# Mutational analysis of a minibinder against an endonuclease/exonuclease/phosphatase domain

Target, an endonuclease/exonuclease/phosphatase domain-containing protein from Endopterygota: MKILQLNLNYCEAADDLLMQNTRKLKLDLVLIAEPYRHLDTQFRELDNTHKAIIWSCGKLPFQGVVSNREDGFVAARIGIDSIRFYSCYAPPSLSIEQFSKFLDRLTEDARQYFPVAIAGDFNSWAVDWGSRFTNARGKVLLEAMATLDVVRLNIGNTHTYTKRGASSMVDLTFVSSRLTRRSHS

Starting design, a 65-residue minibinder: MKKPPKIFGATLLEFDDDGILPVALQKGVYPEIDPDNPDDILTKEQIDEIVEEALARFIAQAEEY

Here is the predicted structure of the unmutated complex.
Amino acid sequence: MKILQLNLNYCEAADDLLMQNTRKLKLDLVLIAEPYRHLDTQFRELDNTHKAIIWSCGKLPFQGVVSNREDGFVAARIGIDSIRFYSCYAPPSLSIEQFSKFLDRLTEDARQYFPVAIAGDFNSWAVDWGSRFTNARGKVLLEAMATLDVVRLNIGNTHTYTKRGASSMVDLTFVSSRLTRRSHS
Amino acid sequence: MKKPPKIFGATLLEFDDDGILPVALQKGVYPEIDPDNPDDILTKEQIDEIVEEALARFIAQAEEY
């Protein structure tokens, strides 16, 4: 199963390019932050702010009730394993209090399900995923995810450019520990 | 807290026989600007060109997975 999580920054040309290439890349699922197109169809589900999308672009149906009830995330169960996927977008303009409340809603929902996959753009910095330092959003994000049985997949090898030097703020992925690779002997 | 905005990000995830793979392909793009300098502000058109090119490069790399 192939999954693409991306932030389109409301770019129409990028949205078009994505749509033209899903079959070539053999994608089953796309998790979109800052989309250009906001269509809510049986294959695309949006959060309340229309800034996060789950799109089943392959042959995998959505299963069960889709949760699009919150600002900043939308969730759906997909595939035979019934993994609950979360597409998340937390704008950088949120106060730390608003961001903490978003994380409380997200983790309360995710705690009810197993297995889960939580992916998105949290606009957060932490040395744990390759940033030069950990900011307040990064700290509360790490604390929130520590309340779940999840493992962060990001290993801090992204390339970034700033006028003042290299810094990394990446889209993040957390999955139930059961979904991580196991050693075979 | 003041930082340049992220223009683009993408992550490819894949399940194989042994579970979900570690993230093997991820890109983040930030503008080479000072967001506090008004002379460095990018237009929407400039941002869109960066995003489209970044995604095109990411797609080309992802075809190998």

In the starting complex, the binder's first strand pairs with the target's N-terminal strand, and its helix lies against a target surface that includes Leu4, Leu6, Ala14, Leu17 and Leu25. Its loops and second strand reach target Met169 and Arg181 and the residues around them.

All structures and binding outcomes here are computed, not measured. Mutations always refer to the binder, and each trial is made from, and compared with, the best design so far.

## Trial 1. p.Asp16Tyr + p.Tyr30Ala

Binder Asp16 forms a salt bridge with target Arg181, while Tyr30 packs against target Thr160, Tyr161 and Met169 and hydrogen-bonds to the Met169 backbone. The predicted effect is strongly unfavorable for binding. Tyr16 finds no stable partner, Ala30 only grazes target Ser167, and the binder shifts. Losing the aromatic ring may loosen this edge of the interface.

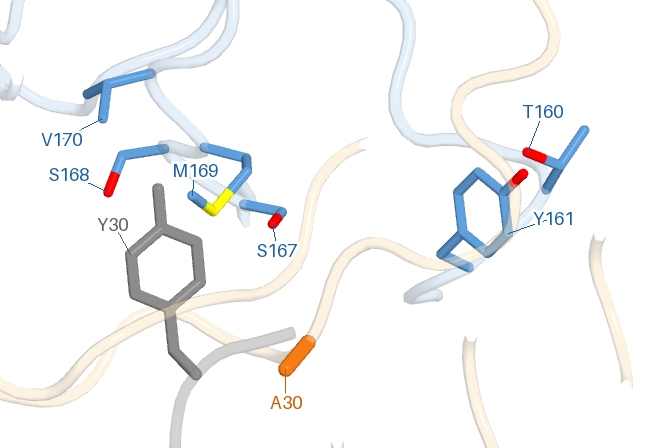
Close-up of p.Tyr30Ala near target Thr160, Tyr161 and Met169, with the old side chain gray, the new one orange and target residues blue. Dashes in these pictures mark polar contacts in a single prediction; a bond that most other predictions lack is treated as absent in the text.

## Trial 2. p.Asp40Leu + p.Glu63Leu

Binder Asp40 has no stable target contact, and Glu63 forms a salt bridge with target Lys24. Checked in silico, the pair looks like a wash. Leu63 packs on target Lys24 and Leu25, perhaps replacing charge attraction with nonpolar contact. The salt bridge from binder Asp34 to target Arg164 also disappears, without evident cost.

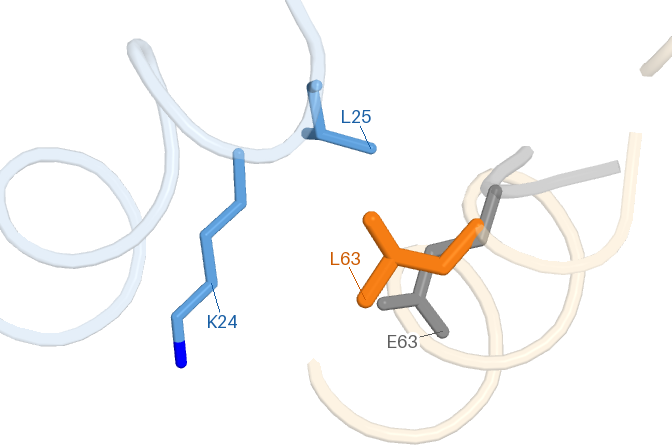
Close-up of p.Glu63Leu with target Lys24 and Leu25.

## Trial 3. p.Leu12Gly + p.Ala56Gly

Binder Leu12, in the first strand, brushes target Ile3 and Leu27; helical Ala56 brushes target Leu17. The models point to a large loss for binding and give no reliable placement of the binder. Such light contacts do not explain this, but glycine's flexibility may destabilize the strand, the helix or both.

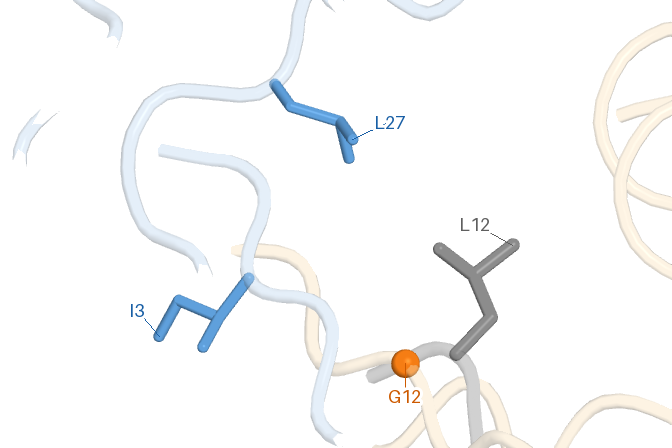
Close-up of p.Leu12Gly with target Ile3 and Leu27.

## Trial 4. p.Tyr30Leu + p.Asp34Asn

Binder Tyr30 rests on target Thr160, Tyr161 and Met169, and Asp34 pairs with target Arg164. Predicted binding worsens. Asn34 loses the salt bridge, Leu30 only skims target Thr162, Ala166 and Ser167, and the binder moves. Since the bridge was dispensable in trial 2, the missing tyrosine is the likelier cause.

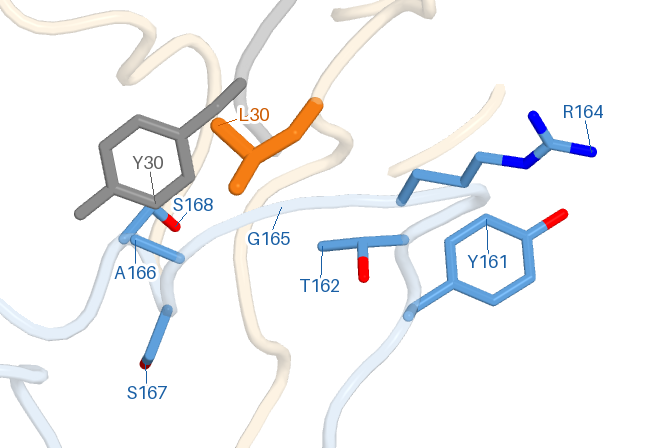
Close-up of p.Tyr30Leu with target Tyr161, Thr162, Ala166 and Ser167.

## Trial 5. p.Asp16Glu + p.Leu55Lys + p.Ile59Val

Binder Asp16 pairs with target Arg181. Leu55 sits among target Leu6, Ala14, Leu17 and Leu18, and Ile59 contacts target Leu17, Asn21 and Leu25. The computed effect is strongly unfavorable, with no dependable binding arrangement. A lysine charge in a nonpolar patch is a plausible cause, although the two conservative mutations may contribute.

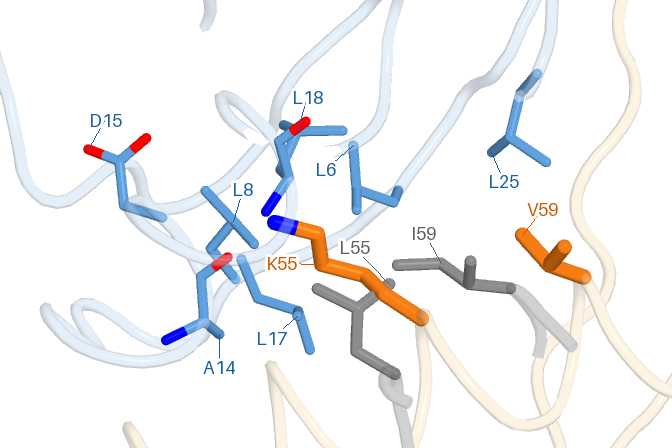
Close-up of p.Leu55Lys + p.Ile59Val, laid onto the earlier design's pose, with target Leu6, Ala14, Leu17, Leu18 and Leu25.

## Trial 6. p.Val23Lys + p.Ile59Phe

Binder Val23 packs on target Leu153, and Ile59 on target Leu17, Asn21 and Leu25. In silico, the pair makes little difference to binding. Phe59 additionally reaches target Leu4 and Leu18, but binder Leu55 loses Leu18 and Lys23 has no lasting contact. The ring seems to redistribute packing rather than strengthen it.

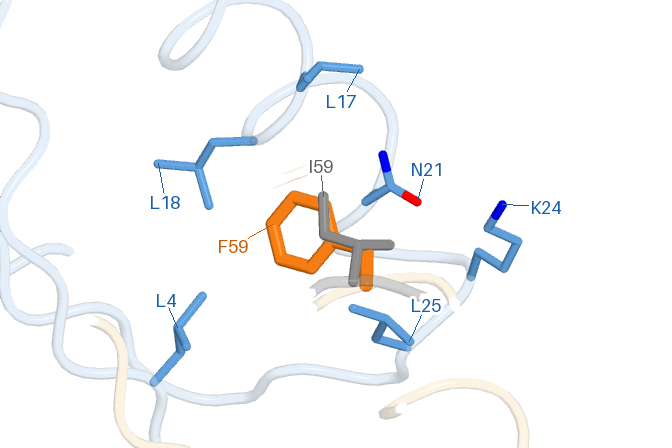
Close-up of p.Ile59Phe with target Leu4, Leu17, Leu18, Asn21 and Leu25.

## Trial 7. p.Asp18Gly + p.Tyr30Val

Binder Asp18 forms a salt bridge with target Arg181, and Tyr30 lies against the target segments around Tyr161 and Met169. This reads as a predicted loss for binding. Gly18 makes a backbone hydrogen bond with target Arg182, but Val30 only grazes target Ala166 and Ser168, and the binder shifts. Like alanine and leucine, valine probably lacks tyrosine's reach and hydrogen bonding.

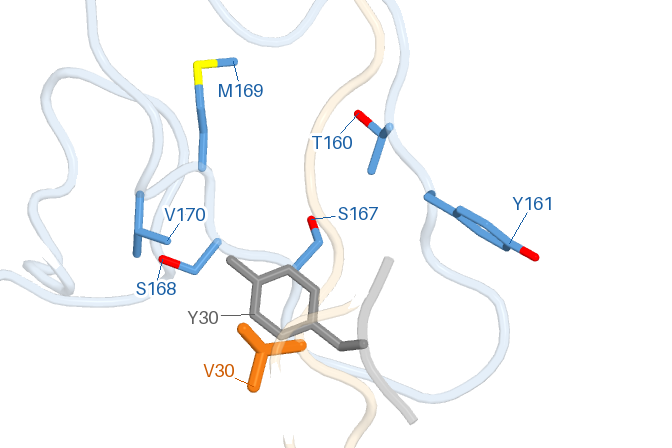
Close-up of p.Tyr30Val with target Thr160, Tyr161, Ser168 and Met169.

## Trial 8. p.Gly19Asp + p.Glu52Trp

Binder Gly19 lightly touches target Leu179 and Arg181, and Glu52 packs on target Ala13. Modelled binding holds. Asp19 lies against target Arg182 and Trp52 extends to target Leu17, while binder Asp16 and Asp18 lose their bridges to target Arg181. The gains and losses may cancel, or both may be minor.

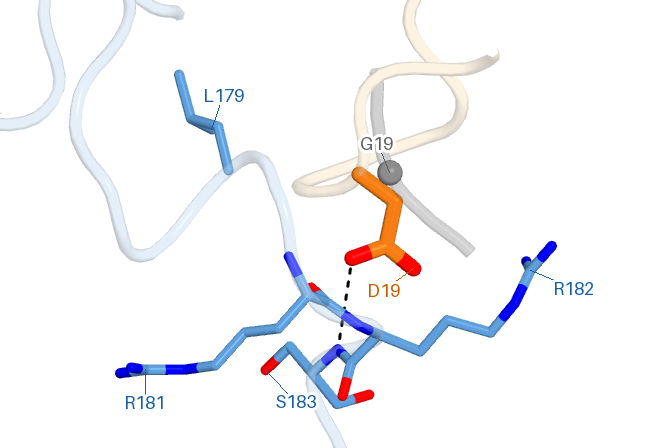
Close-up of p.Gly19Asp with target Leu179, Arg181 and Arg182.

## Trial 9. p.Asp48Gln + p.Ala62Phe

Binder Asp48 packs on target Cys11, and Ala62 just reaches target Leu25. The predicted effect is unfavorable for binding. Gln48 retains Cys11 and Phe62 packs on Leu25, so the local contacts offer no explanation. The bridges to target Arg181 are lost, but that was tolerated in trial 8.

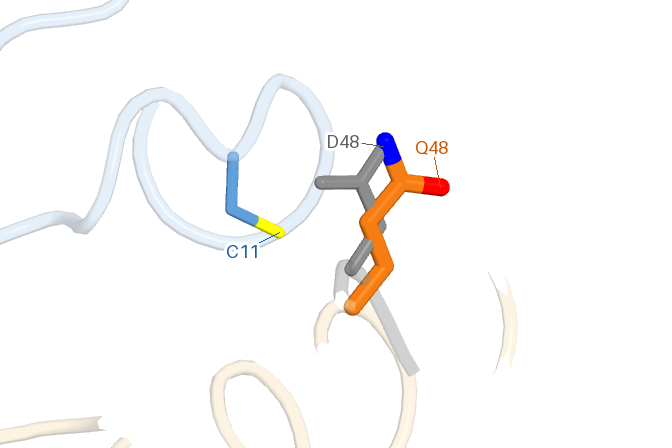
Close-up of p.Asp48Gln with target Cys11.

## Trial 10. p.Phe8Leu + p.Val23Lys + p.Gly28Ser

Binder Phe8 grazes target Asn7, Val23 packs on target Leu153, and Gly28 skims target His159 and Thr160. Checked in silico, binding looks about the same. Leu8 remains peripheral, and Ser28 gains a backbone hydrogen bond with target Thr160. Lys23 loses Leu153, but binder Leu21 takes up that contact, possibly compensating.

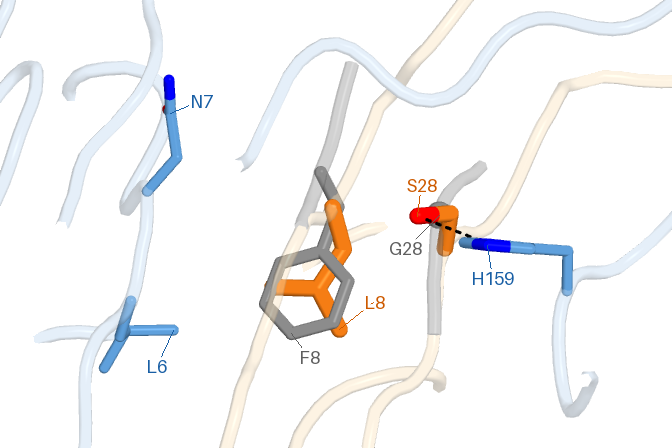
Close-up of p.Gly28Ser + p.Phe8Leu with target Leu6, Asn7 and His159.

## Trial 11. p.Lys3Arg + p.Lys44Val + p.Leu55His

Binder Lys3 packs on target Trp125 and Met169, Lys44 hydrogen-bonds to the target Tyr10 backbone, and Leu55 occupies the leucine-rich patch around target Ala14. The prediction is a large loss for binding, and no convincing complex emerges. Polar histidine may suit that patch as poorly as lysine, though valine also cannot make Lys44's side-chain hydrogen bond.

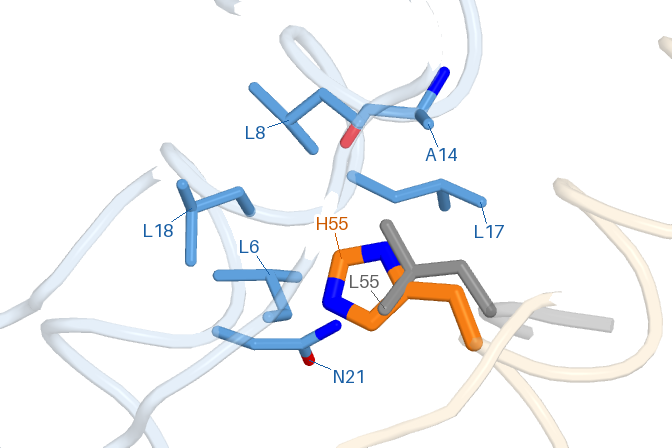
Close-up of p.Leu55His with target Leu6, Ala14, Leu17 and Leu18.

## Trial 12. p.Asp34Leu + p.Ile59Trp

Binder Asp34 pairs with target Arg164, and Ile59 contacts target Leu17, Asn21 and Leu25. Predicted binding worsens sharply. Leu34 has no stable partner, Trp59 gains target Leu4 and Leu18 but loses Leu17, and the binder is displaced. Tryptophan may be too large for a space that accepts phenylalanine, but an effect of Leu34 cannot be excluded.

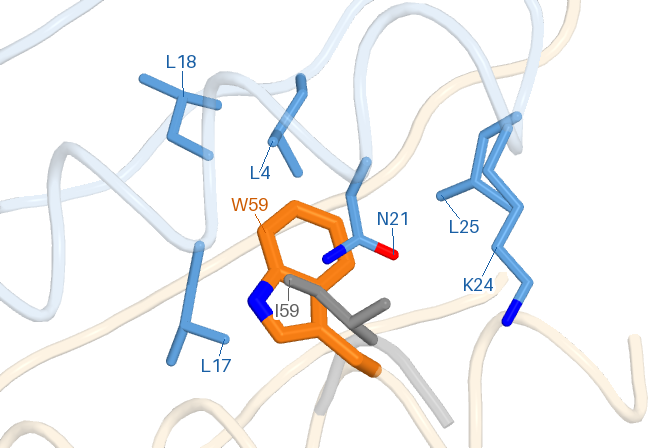
Close-up of p.Ile59Trp with target Leu4, Leu17, Leu18, Asn21 and Leu25.

## Trial 13. p.Leu21Asn + p.Gly28Ser + p.Pro31Ala

Binder Leu21 packs on target Arg181, Gly28 skims target His159 and Thr160, and Pro31 has no steady contact. The computed effect is neutral for binding. Asn21 and Ala31 do not engage the target, and Ser28 only brushes target Asp171. Binder Tyr30 loses target Met169, suggesting that tyrosine's value does not rest on that contact alone.

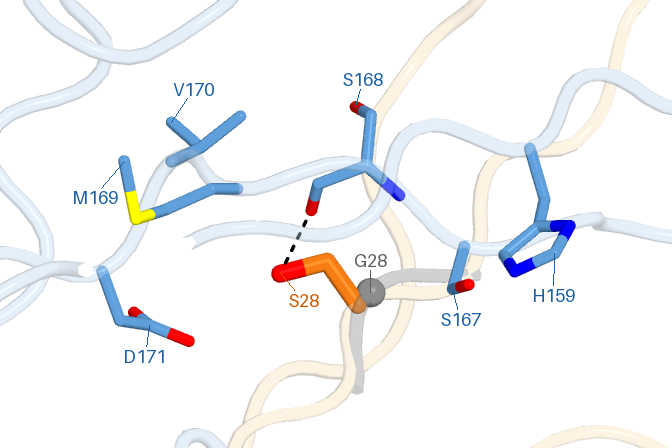
Close-up of p.Gly28Ser with target His159, Met169 and Asp171.

## Trial 14. p.Pro22Val + p.Glu52Ala

Binder Pro22, in the second strand, grazes target Arg181, and Glu52 packs on target Ala13. In silico, this looks like an upgrade, and both mutations are carried forward. Val22 makes no stable contact, while Ala52 lightly touches target Cys11, Ala13, Ala14 and Leu17. Binder Leu21 gains target Leu153, and the bridges to target Arg181 are lost. The contacts give no clear cause; valine may favor the strand, and alanine the helix.

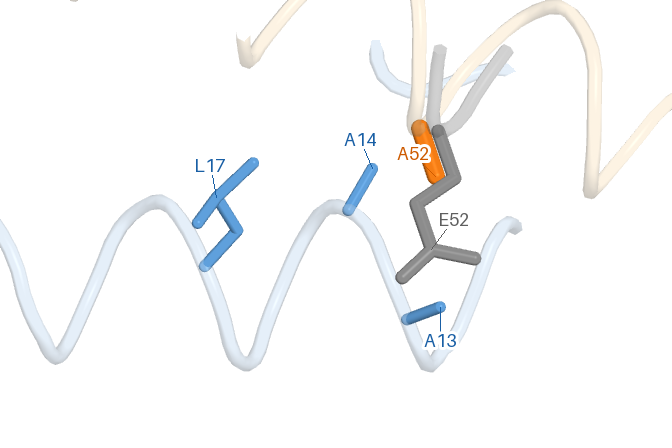
Close-up of p.Glu52Ala with target Ala13, Ala14 and Leu17.

## Trial 15. p.Pro5Ile + p.Lys44Arg + p.Val51Arg

Binder Pro5 has no steady target contact, Lys44 hydrogen-bonds to the target Tyr10 backbone, and Val51 packs on target Cys11. The models indicate a gain for binding, and all three mutations are kept. Ile5 stays unengaged, and Arg44 bonds to the target Asn9 backbone. Arg51 also hydrogen-bonds to Asn9 while packing on it and on target Cys11 and Ala14. Arginine's long stem and polar tip plausibly suit this mixed surface, although no mutation is tested alone.

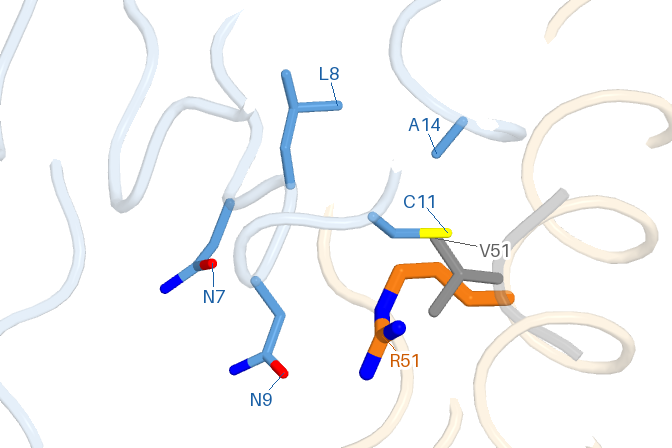
Close-up of p.Val51Arg with target Asn9, Cys11 and Ala14.

## Trial 16. p.Gly9Gln + p.Glu14Val

In the first strand, binder Gly9 lightly touches target Gln5, Leu6, Asn7 and Asp171, and Glu14 packs on target Lys2. Predicted binding improves, and both mutations are retained. Gln9 packs on target Met169 and Asp171 and hydrogen-bonds to the Asp171 backbone, while Val14 keeps Lys2. Binder Tyr30 gains a hydrogen bond to the target Val170 backbone. Glutamine may fill space that glycine left empty, and valine may stabilize the strand.

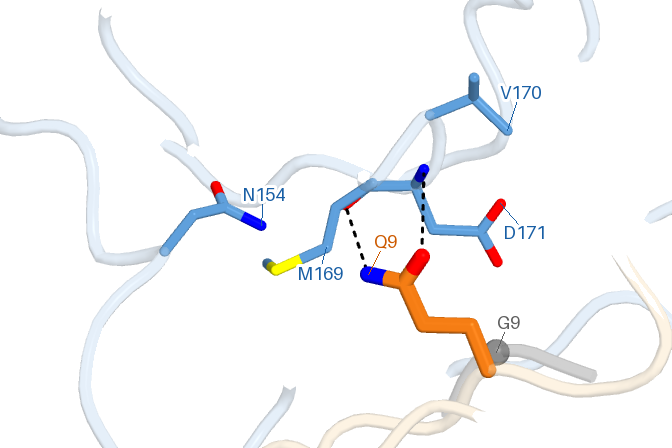
Close-up of p.Gly9Gln with target Met169, Val170 and Asp171.

## Trial 17. p.Lys2Glu + p.Leu55Lys + p.Ala56Leu

Binder Lys2 grazes target Arg132, Leu55 packs on target Leu6, Ala14 and Leu17, and Ala56 brushes Leu17. The predicted effect is strongly unfavorable for binding. Glu2 only skims target Trp125, neither Lys55 nor Leu56 holds a contact, and the binder shifts. As in trials 5 and 11, a polar residue at position 55 is the leading suspect.

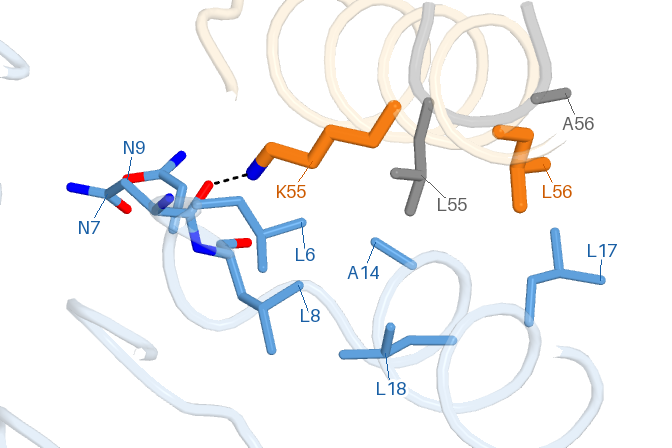
Close-up of p.Leu55Lys + p.Ala56Leu with target Leu6, Ala14, Leu17 and Leu18.

## Trial 18. p.Val22Trp + p.Val29Thr

Binder Val22 now lightly touches target Arg182, and Val29 has no stable contact. Checked in silico, the pair looks like a wash and is not kept. Thr29 stays unengaged, and Trp22 makes a backbone hydrogen bond with target Thr162. That bond does not involve the ring, so the extra bulk apparently adds little.

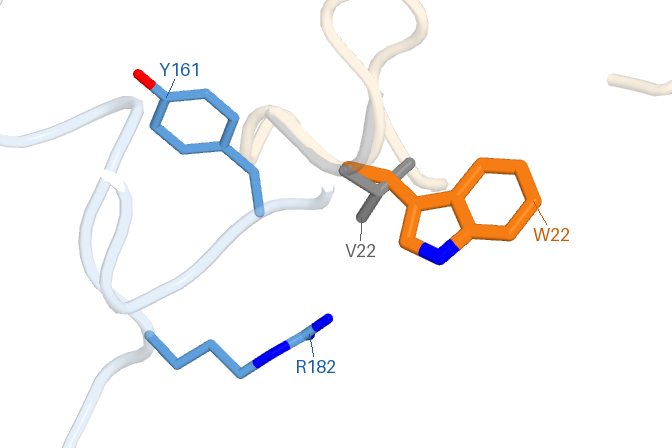
Close-up of p.Val22Trp with target Tyr161 and Arg182.

## Final design and target preferences

The best design overall comes from trial 16 and carries p.Pro5Ile + p.Gly9Gln + p.Glu14Val + p.Pro22Val + p.Lys44Arg + p.Val51Arg + p.Glu52Ala. It is predicted to bind far better than the starting design, with a confidently modelled interface.

Final sequence: MKKPIKIFQATLLVFDDDGILVVALQKGVYPEIDPDNPDDILTREQIDEIRAEALARFIAQAEEY

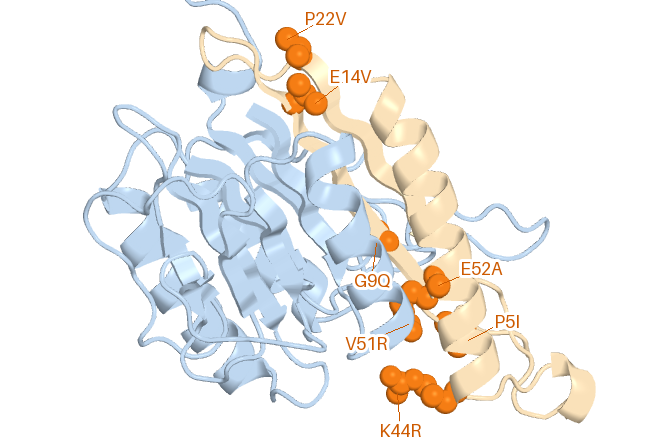
The final complex, with the target pale blue, the binder pale orange and side chains that differ from the start shown as orange spheres.

The predictions favor a binder strand that pairs through Thr11, Leu13 and Phe15 with target Gln5, Ile3 and Met1. Binder Phe15 also packs into a nonpolar cluster of target Ile3, Ile83, Phe85 and Leu179, and Lys6 forms salt bridges with target Asp121 and Asp171; neither position was varied. On the helix, the models favor leucine at 55 and isoleucine or phenylalanine at 59 against the target's leucine-rich patch. They also favor keeping binder Tyr30 beside target Met169 and Val170.

The predicted gains come with long hydrogen-bonding side chains: arginines at binder positions 44 and 51 facing target Asn9, and glutamine at 9 reaching target Asp171. Valines at 14 and 22 and alanine at 52 also accompany gains, perhaps by supporting the fold. Salt bridges to target Lys24, Arg164 and Arg181 appear dispensable.

Although every trial combines mutations, the predictions argue against polar residues at binder position 55 and aliphatic replacements for Tyr30. More tentatively, they disfavor tryptophan at 59 and glycine at 12 or 56.